The site on this ferritin, from an unclassified Candidatus Omnitrophota bacterium, posed a problem of mixed chemistry. Its helices and loops placed nonpolar side chains among acidic and basic ones, so a nanobody had to cover greasy surface while accommodating both kinds of charge. All structures and binding effects described here were computed, and none was measured at the bench.

Target sequence: MLSKKIEKALNVQITSENSSAHYYLAMASWCDVNGLPGAARFLYSHAEQERTHMTKLFHYINGTGGHAVVNSFKAPPAIFKSIEQIFKLVYENEKEITGQINDLVDLCLSEKDHSTFNFLQWYVAEQHEEEKLFRDVLDLIKRTGTDGRGLYFIDKEIGSLSSKVATA

Starting nanobody: EVQLVESGGGLVQTGGSLRLSCTASGSSIVLIDIGWYRQVPGTQYELVAGITLLDDIKYEDSVKGRFTISRDNAKNTLYLQMNSLKPEDTGMYYCAGERMGYLPKSWGQGTQVTVSS

Predicted structure:
């Protein structure tokens, strides 16, 4: 069912999604204790979404004749510099995840694995929405600035975005 | 996978300067804890200067004030400006980094720095 090459690549993706989930959780925690409850709420929700992306892969592999594996990853930092740095890192990471998903799609096509290709289209669509979301957040931060009232406004606006996050 | 390519090494007189470059591909340098290492003959690599994805910078004591690490995110490139070079700075310099803690550290091929008397 799954080729060894595709199974291995999907297992690497599990670790990428799991690591991302933990990074976003660490960022949420930092925001929470640093007076940024809107950003915290948004990032807690997004960390949970990344975990769901990981488990979706997990079940697919096990349901398709493979063996999903839980691998280790390094603990994220506990302390961050600013909300702007956080969202720059999130956006860059989401762009790289998009690249990883696209590489998996290309691998599936080259291996003629149409079942896995079809499964991954959910991720392709999800990444398109995630890149737009985080690009918009960075644009908001850039336009507003993070001094005093700007930071308060940004935090409120980011917090309002948590209700718009699509999830499976 | 992160690929790292160094350049800028060479022969220079004591007191001279060199600028090393390390260009990353396969990942954005902003997501990488990355640094410059030099090899102690017959032993392990030692960190010369490093910068984390949070922009925290660390220098080996012997190079503080003489070397400056920086990166240009738009060019996906890490730099090491080496000033006031001494013969003991001679060695193979490597760029190495790891992406957000889940991939093994990637190493470049190295660039030779030779400081003559």
């Amino acid at each position: 069912m799954l080729s060894k090459k595709i199974e291995k690549a999907l297992n690497v993706q599990i670790t990428s999604e799991n690591s991302s989930a933990h990074y976003y959780l660490a960022m949420a925690s930092w925001c929470d204790v640093n007076g940024l409850p809107g950003a915290a709420r948004f990032l807690y929700s997004h960390a949970e979404q990344e975990r769901t992306h990981m488990t979706k892969l997990f079940h697919y592999i096990n349901g398709t004749g493979g063996h999903a594996v839980v691998n280790s990853f390094k603990a994220p930092p506990a302390i961050f510099k600013s909300i702007e740095q956080i969202f720059k890192l999130v956006y860059e990471n989401e762009k790289e995840i998009t690249g990883q998903i696209n590489d998996l799609v290309d691998l599936c096509l080259s291996e003629k694995d149409h079942s896995t290709f079809n499964f991954l289209q959910w991720y392709v669509a999800e990444q398109h929405e995630e890149e737009k979301l985080f690009r918009d957040v960075l644009d908001l931060i850039k336009r507003t600035g993070t001094d005093g009232r700007g930071l308060y406004f940004i935090d409120k606006e980011i917090g309002s975005l948590s209700s718009k996050v699509a999830t499976a | 996978e992160v690929q790292l390519v160094e350049s800028g090494g060479g022969l220079v007189q004591t007191g001279g300067s060199l600028r090393l470059s390390c260009t990353a591909s396969g990942s954005s340098i902003v997501l990488i804890d990355i640094g410059w290492y030099r090899q102690v003959p017959g032993t392990q690599y030692e960190l010369v200067a490093g910068i984390t994805l949070l922009d925290d910078i660390k220098y080996e004591d012997s190079v503080k004030g003489r070397f400056t690490i920086s990166r240009d995110n738009a060019k996906n490139t890490l730099y090491l400006q080496m000033n006031s070079l001494k013969p003991e700075d001679t060695g193979m310099y490597y760029c190495a980094g790891e992406r957000m803690g889940y991939l093994p550290k990637s190493w470049g091929q190295g660039t030779q720095v030779t400081v003559s008397s």

Residues were numbered sequentially along each chain, without an antibody scheme. Initially, the binder's CDR1 lay against the target helix bearing Leu89, Glu92, Asn93 and Glu96. CDR2 covered target Pro77, Phe80 and Lys81, while CDR3 reached Tyr23 and Lys74. Each candidate was built from and compared with the reference, the best design so far.

## Candidate 1

L54S in CDR2 and E98W in CDR3 had a strongly negative predicted effect. Binder Leu54 had packed against target Pro77 and Phe80, and binder Glu98 had formed a salt bridge with Lys74. Serine offered little nonpolar surface and tryptophan no charge. Either might explain why no reliable binding arrangement emerged.

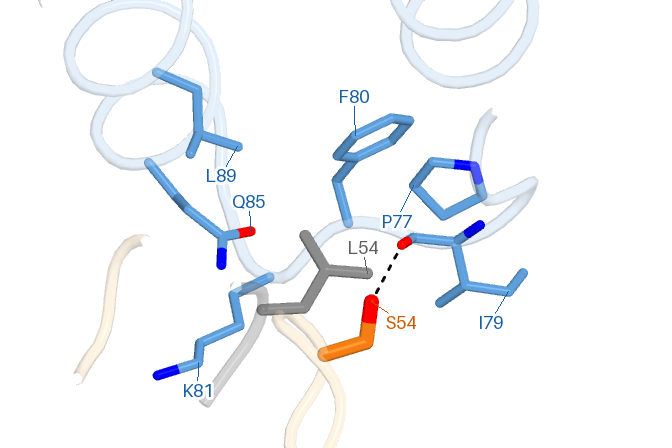
L54S near target Pro77 and Phe80, with the old side chain gray, the new one orange and target residues blue. Throughout, dashed lines are the polar contacts of just the one model drawn; a bond that most other predictions lack is treated as absent in the text.

## Candidate 2

The predicted effect of L31S, L54P, D56S and E98S was also strongly negative. Binder Leu31 and Leu54 had supplied packing, while Asp56 and Glu98 had paired with target Lys81 and Lys74. The model could not place this candidate with confidence, and no single substitution could be blamed.

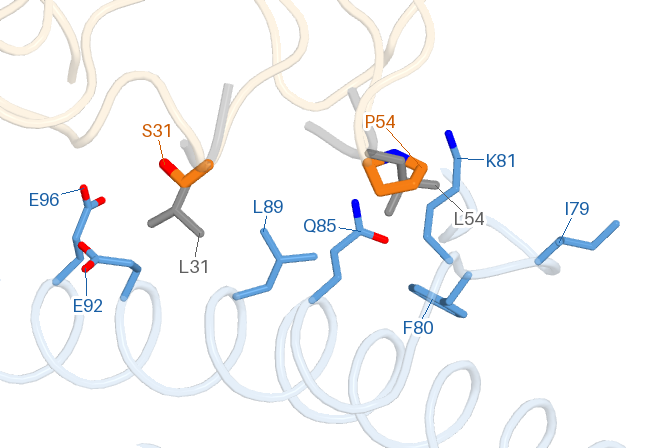
L54P and L31S, overlaid on the earlier pose, near target Phe80, Leu89 and Glu92.

## Candidate 3

L54D and D55Y, both in CDR2, gave a negative predicted effect. Binder Tyr55 gained packing against target Lys81 and Gln85 and a hydrogen bond to the latter. However, Asp54 touched Pro77 and Ile79 instead of Phe80, and binder Asp56 lost its salt bridge. A carboxylate probably suited this nonpolar patch poorly.

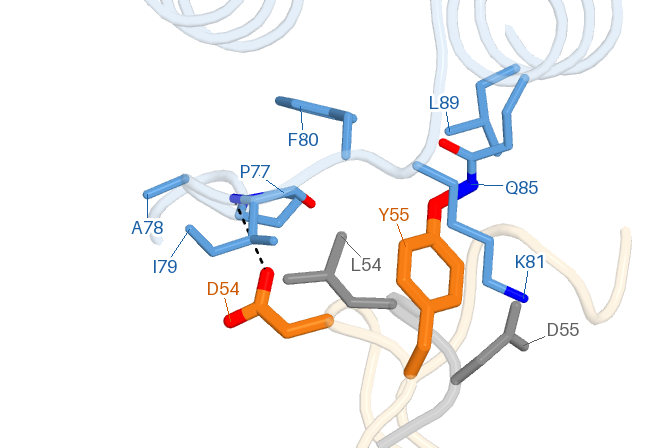
L54D and D55Y near target Pro77, Ile79 and Gln85, with the old binder overlaid on the new pose.

## Candidate 4

For L54I alone, the predicted effect was positive. Isoleucine kept the packing against target Pro77 and Phe80 and added Gln85, although the backbone hydrogen bond to Lys81 disappeared. Its branching near the backbone may have fitted this surface better. This candidate became the reference.

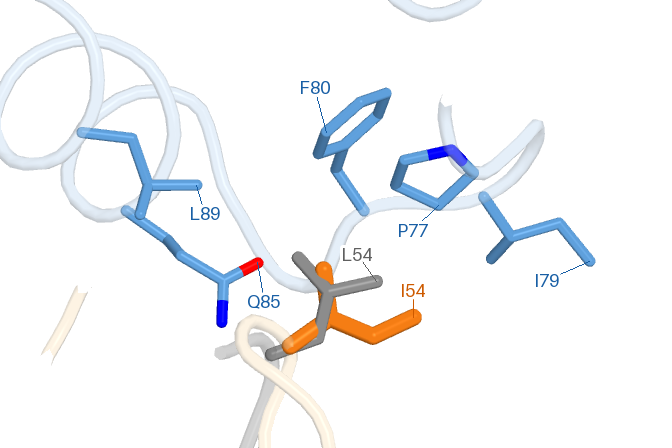
L54I beside target Pro77, Phe80 and Gln85.

## Candidate 5

G101E in CDR3 produced a large negative predicted effect. Binder Gly101 had only grazed target Ser19, Tyr23, Phe73 and Lys74, yet its replacement left no dependable model of the complex. Glutamate may have lacked room, or the loop may have needed backbone angles that favor glycine.

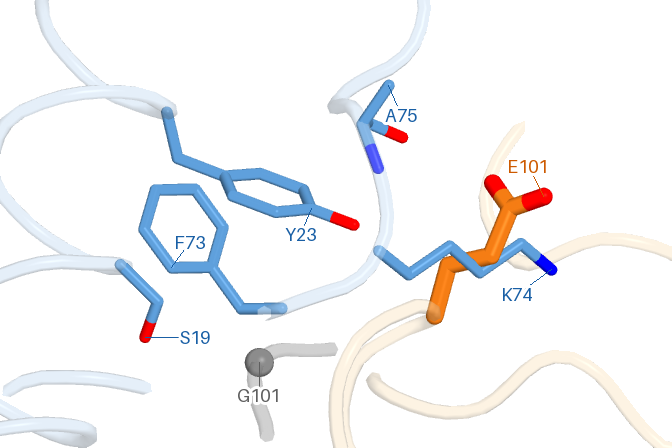
G101E, overlaid on the earlier pose, among target Ser19, Tyr23, Phe73 and Lys74.

## Candidate 6

With M100G, also in CDR3, the predicted effect was strongly negative. Binder Met100 had rested against target Tyr23 and Asn93, whereas glycine merely brushed Tyr23 and Pro77. The nanobody shifted, gaining some contacts but losing CDR1's hydrogen bonds to Glu96. Methionine's long side chain apparently helped fix the orientation of the whole binder.

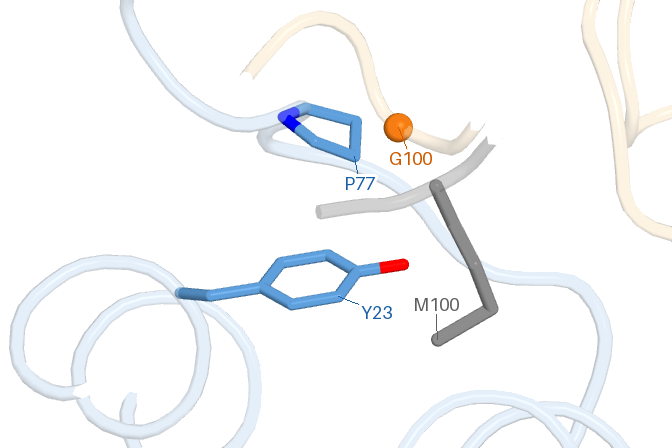
M100G near target Tyr23 and Pro77, with the old binder overlaid on the new pose.

## Candidate 7

Together, V30A, I54L, E98T and Y102E had a large negative predicted effect. Binder Val30 had made little contact, and leucine had already been accommodated at 54. Suspicion therefore fell on removing Glu98, the partner of target Lys74, or Tyr102, which had lain against target Thr15 and Ser16. No credible pose remained to distinguish them.

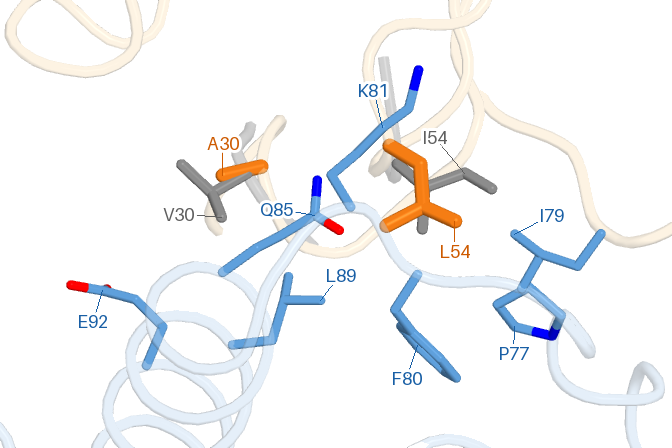
I54L and V30A, overlaid on the earlier pose, near target Phe80, Leu89 and Glu92.

## Candidate 8

D33S in CDR1 and R99M in CDR3 were strongly negative in predicted effect. Binder Asp33 had paired with target Lys74, while Arg99 had paired with Glu96 and hydrogen-bonded to Asn93. Neither replacement could form a salt bridge, which may have contributed to the uncertain placement of the binder.

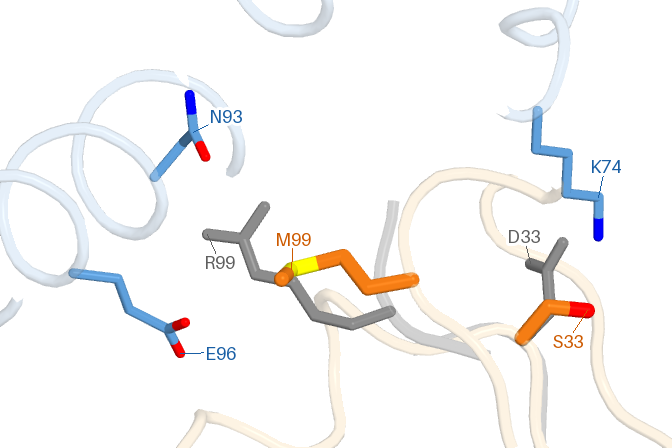
R99M and D33S, overlaid on the earlier pose, near target Lys74, Asn93 and Glu96.

## Candidate 9

Combining D33E and Y102R gave a positive predicted effect. Binder Glu33 preserved the salt bridge to target Lys74. Arg102 still packed against target Thr15 and hydrogen-bonded to Ser16, as suited a long side chain with a polar tip. Binder Met100 also gained a backbone hydrogen bond to Ser19. The contributions could not be separated, and both substitutions entered the reference.

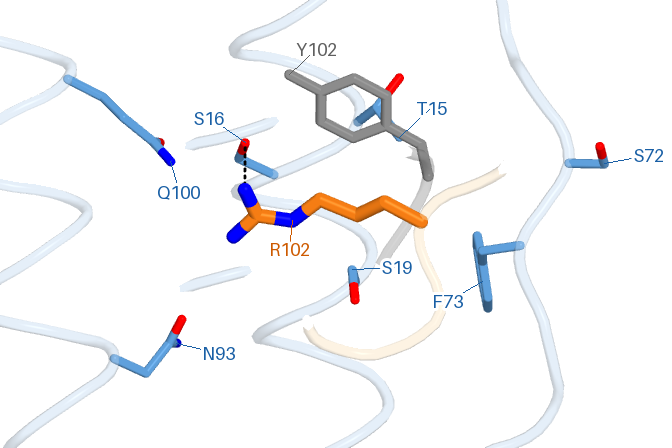
Y102R beside target Thr15, Ser16 and Ser19.

## Candidate 10

The predicted effect of S27R, L31I, E33T and R99P was roughly neutral. Binder Thr33 and Pro99 gave up the salt bridges to target Lys74 and Glu96, while Ile31 retained leucine's packing. Arg27 replaced serine's hydrogen bond to Glu96 with a salt bridge, possibly compensating for Arg99. The reference was retained.

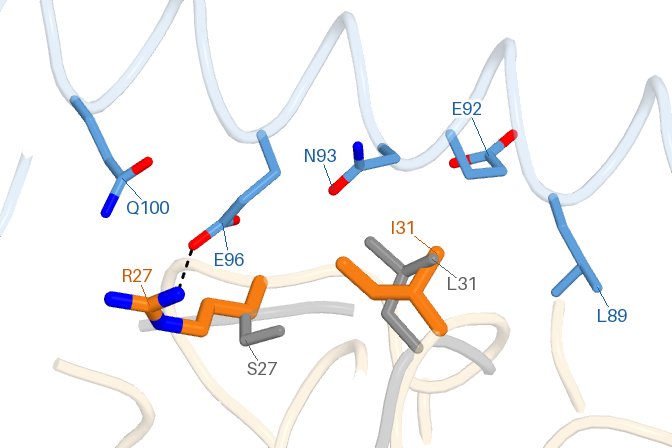
L31I and S27R near target Glu92, Asn93 and Glu96.

## Candidate 11

In CDR2, L53F with I54L had a negative predicted effect. Binder Phe53 added target Pro77 to its contacts with Tyr23 and Leu89, and Leu54 matched isoleucine's contacts. Elsewhere, binder Val30 lost its packing on Glu92, and Met100 and Gly101 lost backbone hydrogen bonds to Ser19 and Lys74. A local gain may thus have disturbed the other loops.

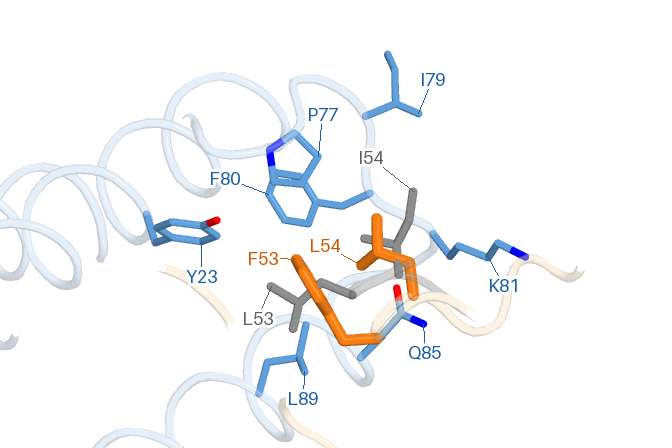
I54L and L53F near target Tyr23, Pro77, Phe80 and Leu89.

## Candidate 12

A strongly negative predicted effect followed S27D, E33D, R99Q and R102K, and the binder's position became uncertain. Two substitutions conserved charge. The others put an acid where binder Ser27 had hydrogen-bonded to target Glu96 and removed Arg99, that glutamate's positive partner. Repulsion was a plausible cause.

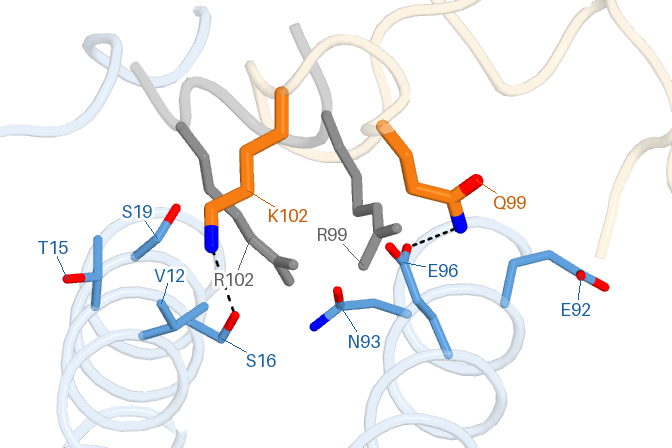
R102K and R99Q near target Thr15, Ser16, Asn93 and Glu96.

## Candidate 13

S27D with R102S likewise had a large negative predicted effect and yielded no trustworthy pose. Binder Asp27 would again have faced target Glu96, this time with Arg99 present. That reinforced the case for repulsion, although Ser102 may also have been too short to reach target Thr15 and Ser16.

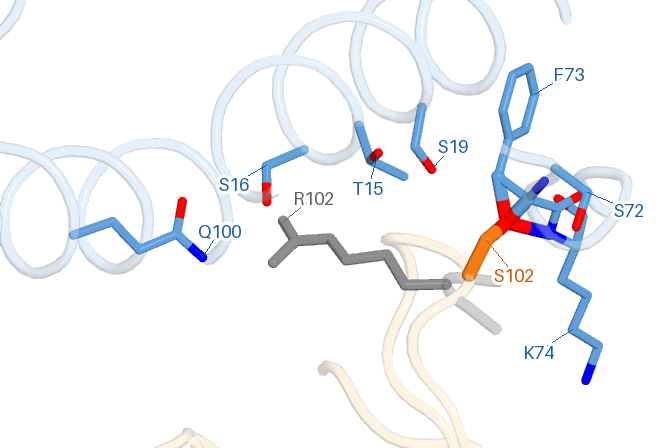
R102S near target Thr15, Ser16 and Ser19.

## Candidate 14

For E33D, L53F, I54L and P104D, the predicted effect was positive, and all four were carried forward. Binder Phe53 packed against target Pro77 and Leu89, leaving Tyr23. Leu54 and Asp55 gained backbone hydrogen bonds to Lys81, while binder Ser28 gained a hydrogen bond to Glu92 and Leu31 packed against Leu89.

Only E33D and P104D distinguished this design from candidate 11, yet neither aspartate touched the target consistently, and the salt bridge from position 33 was lost. Direct contacts did not explain their benefit, which may have come through loop shape or overall charge.

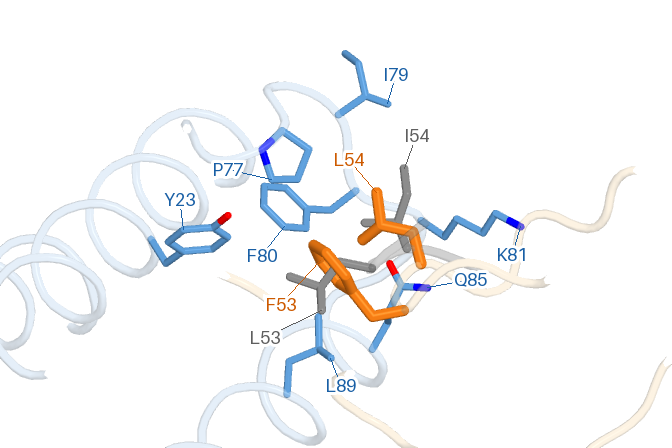
I54L and L53F among target Pro77, Phe80, Lys81 and Leu89.

## Candidate 15

D55L left predicted binding essentially unchanged. Binder Asp55 had hydrogen-bonded to target Lys81 through the backbone, whereas leucine only skimmed Gln85. This CDR2 side chain seemed to contribute little, and the reference stood.

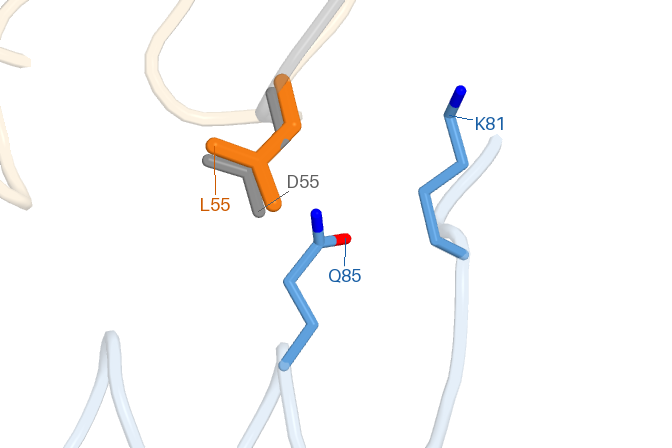
D55L near target Lys81 and Gln85.

## What the site favored

Candidate 14 was the best overall, with a confidently modelled interface and a large predicted improvement over the start. Its net substitutions were L53F, Y102R and P104D.

Final sequence: EVQLVESGGGLVQTGGSLRLSCTASGSSIVLIDIGWYRQVPGTQYELVAGITFLDDIKYEDSVKGRFTISRDNAKNTLYLQMNSLKPEDTGMYYCAGERMGRLDKSWGQGTQVTVSS

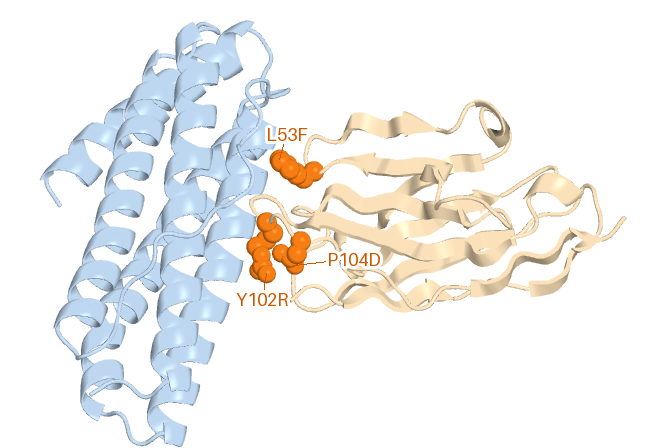
The final complex, with the target pale blue, the binder pale orange and side chains differing from the start as orange spheres.

The predictions favored nonpolar binder side chains at 31, against the helix from target Leu89 to Glu96, and at 53 and 54, over Pro77, Phe80 and Leu89. The choice among leucine, isoleucine and phenylalanine depended on the rest of the design. The clearest evidence, from single substitutions, favored keeping Met100 against target Tyr23 and Gly101 beside Lys74, where binder Leu103 also packed.

Around this core, the preferred designs paired binder Asp56 with target Lys81 and Glu98 with Lys74, and offered Glu96 hydrogen bonds and a positive partner such as Arg99. A long side chain such as arginine appeared suitable at 102, while 33 and 55 tolerated change. The predictions argued against glycine at 100 and glutamate at 101. Less certainly, because other substitutions accompanied them, they disfavored an acid at 27, small or charged residues at 54, and the loss of Glu98.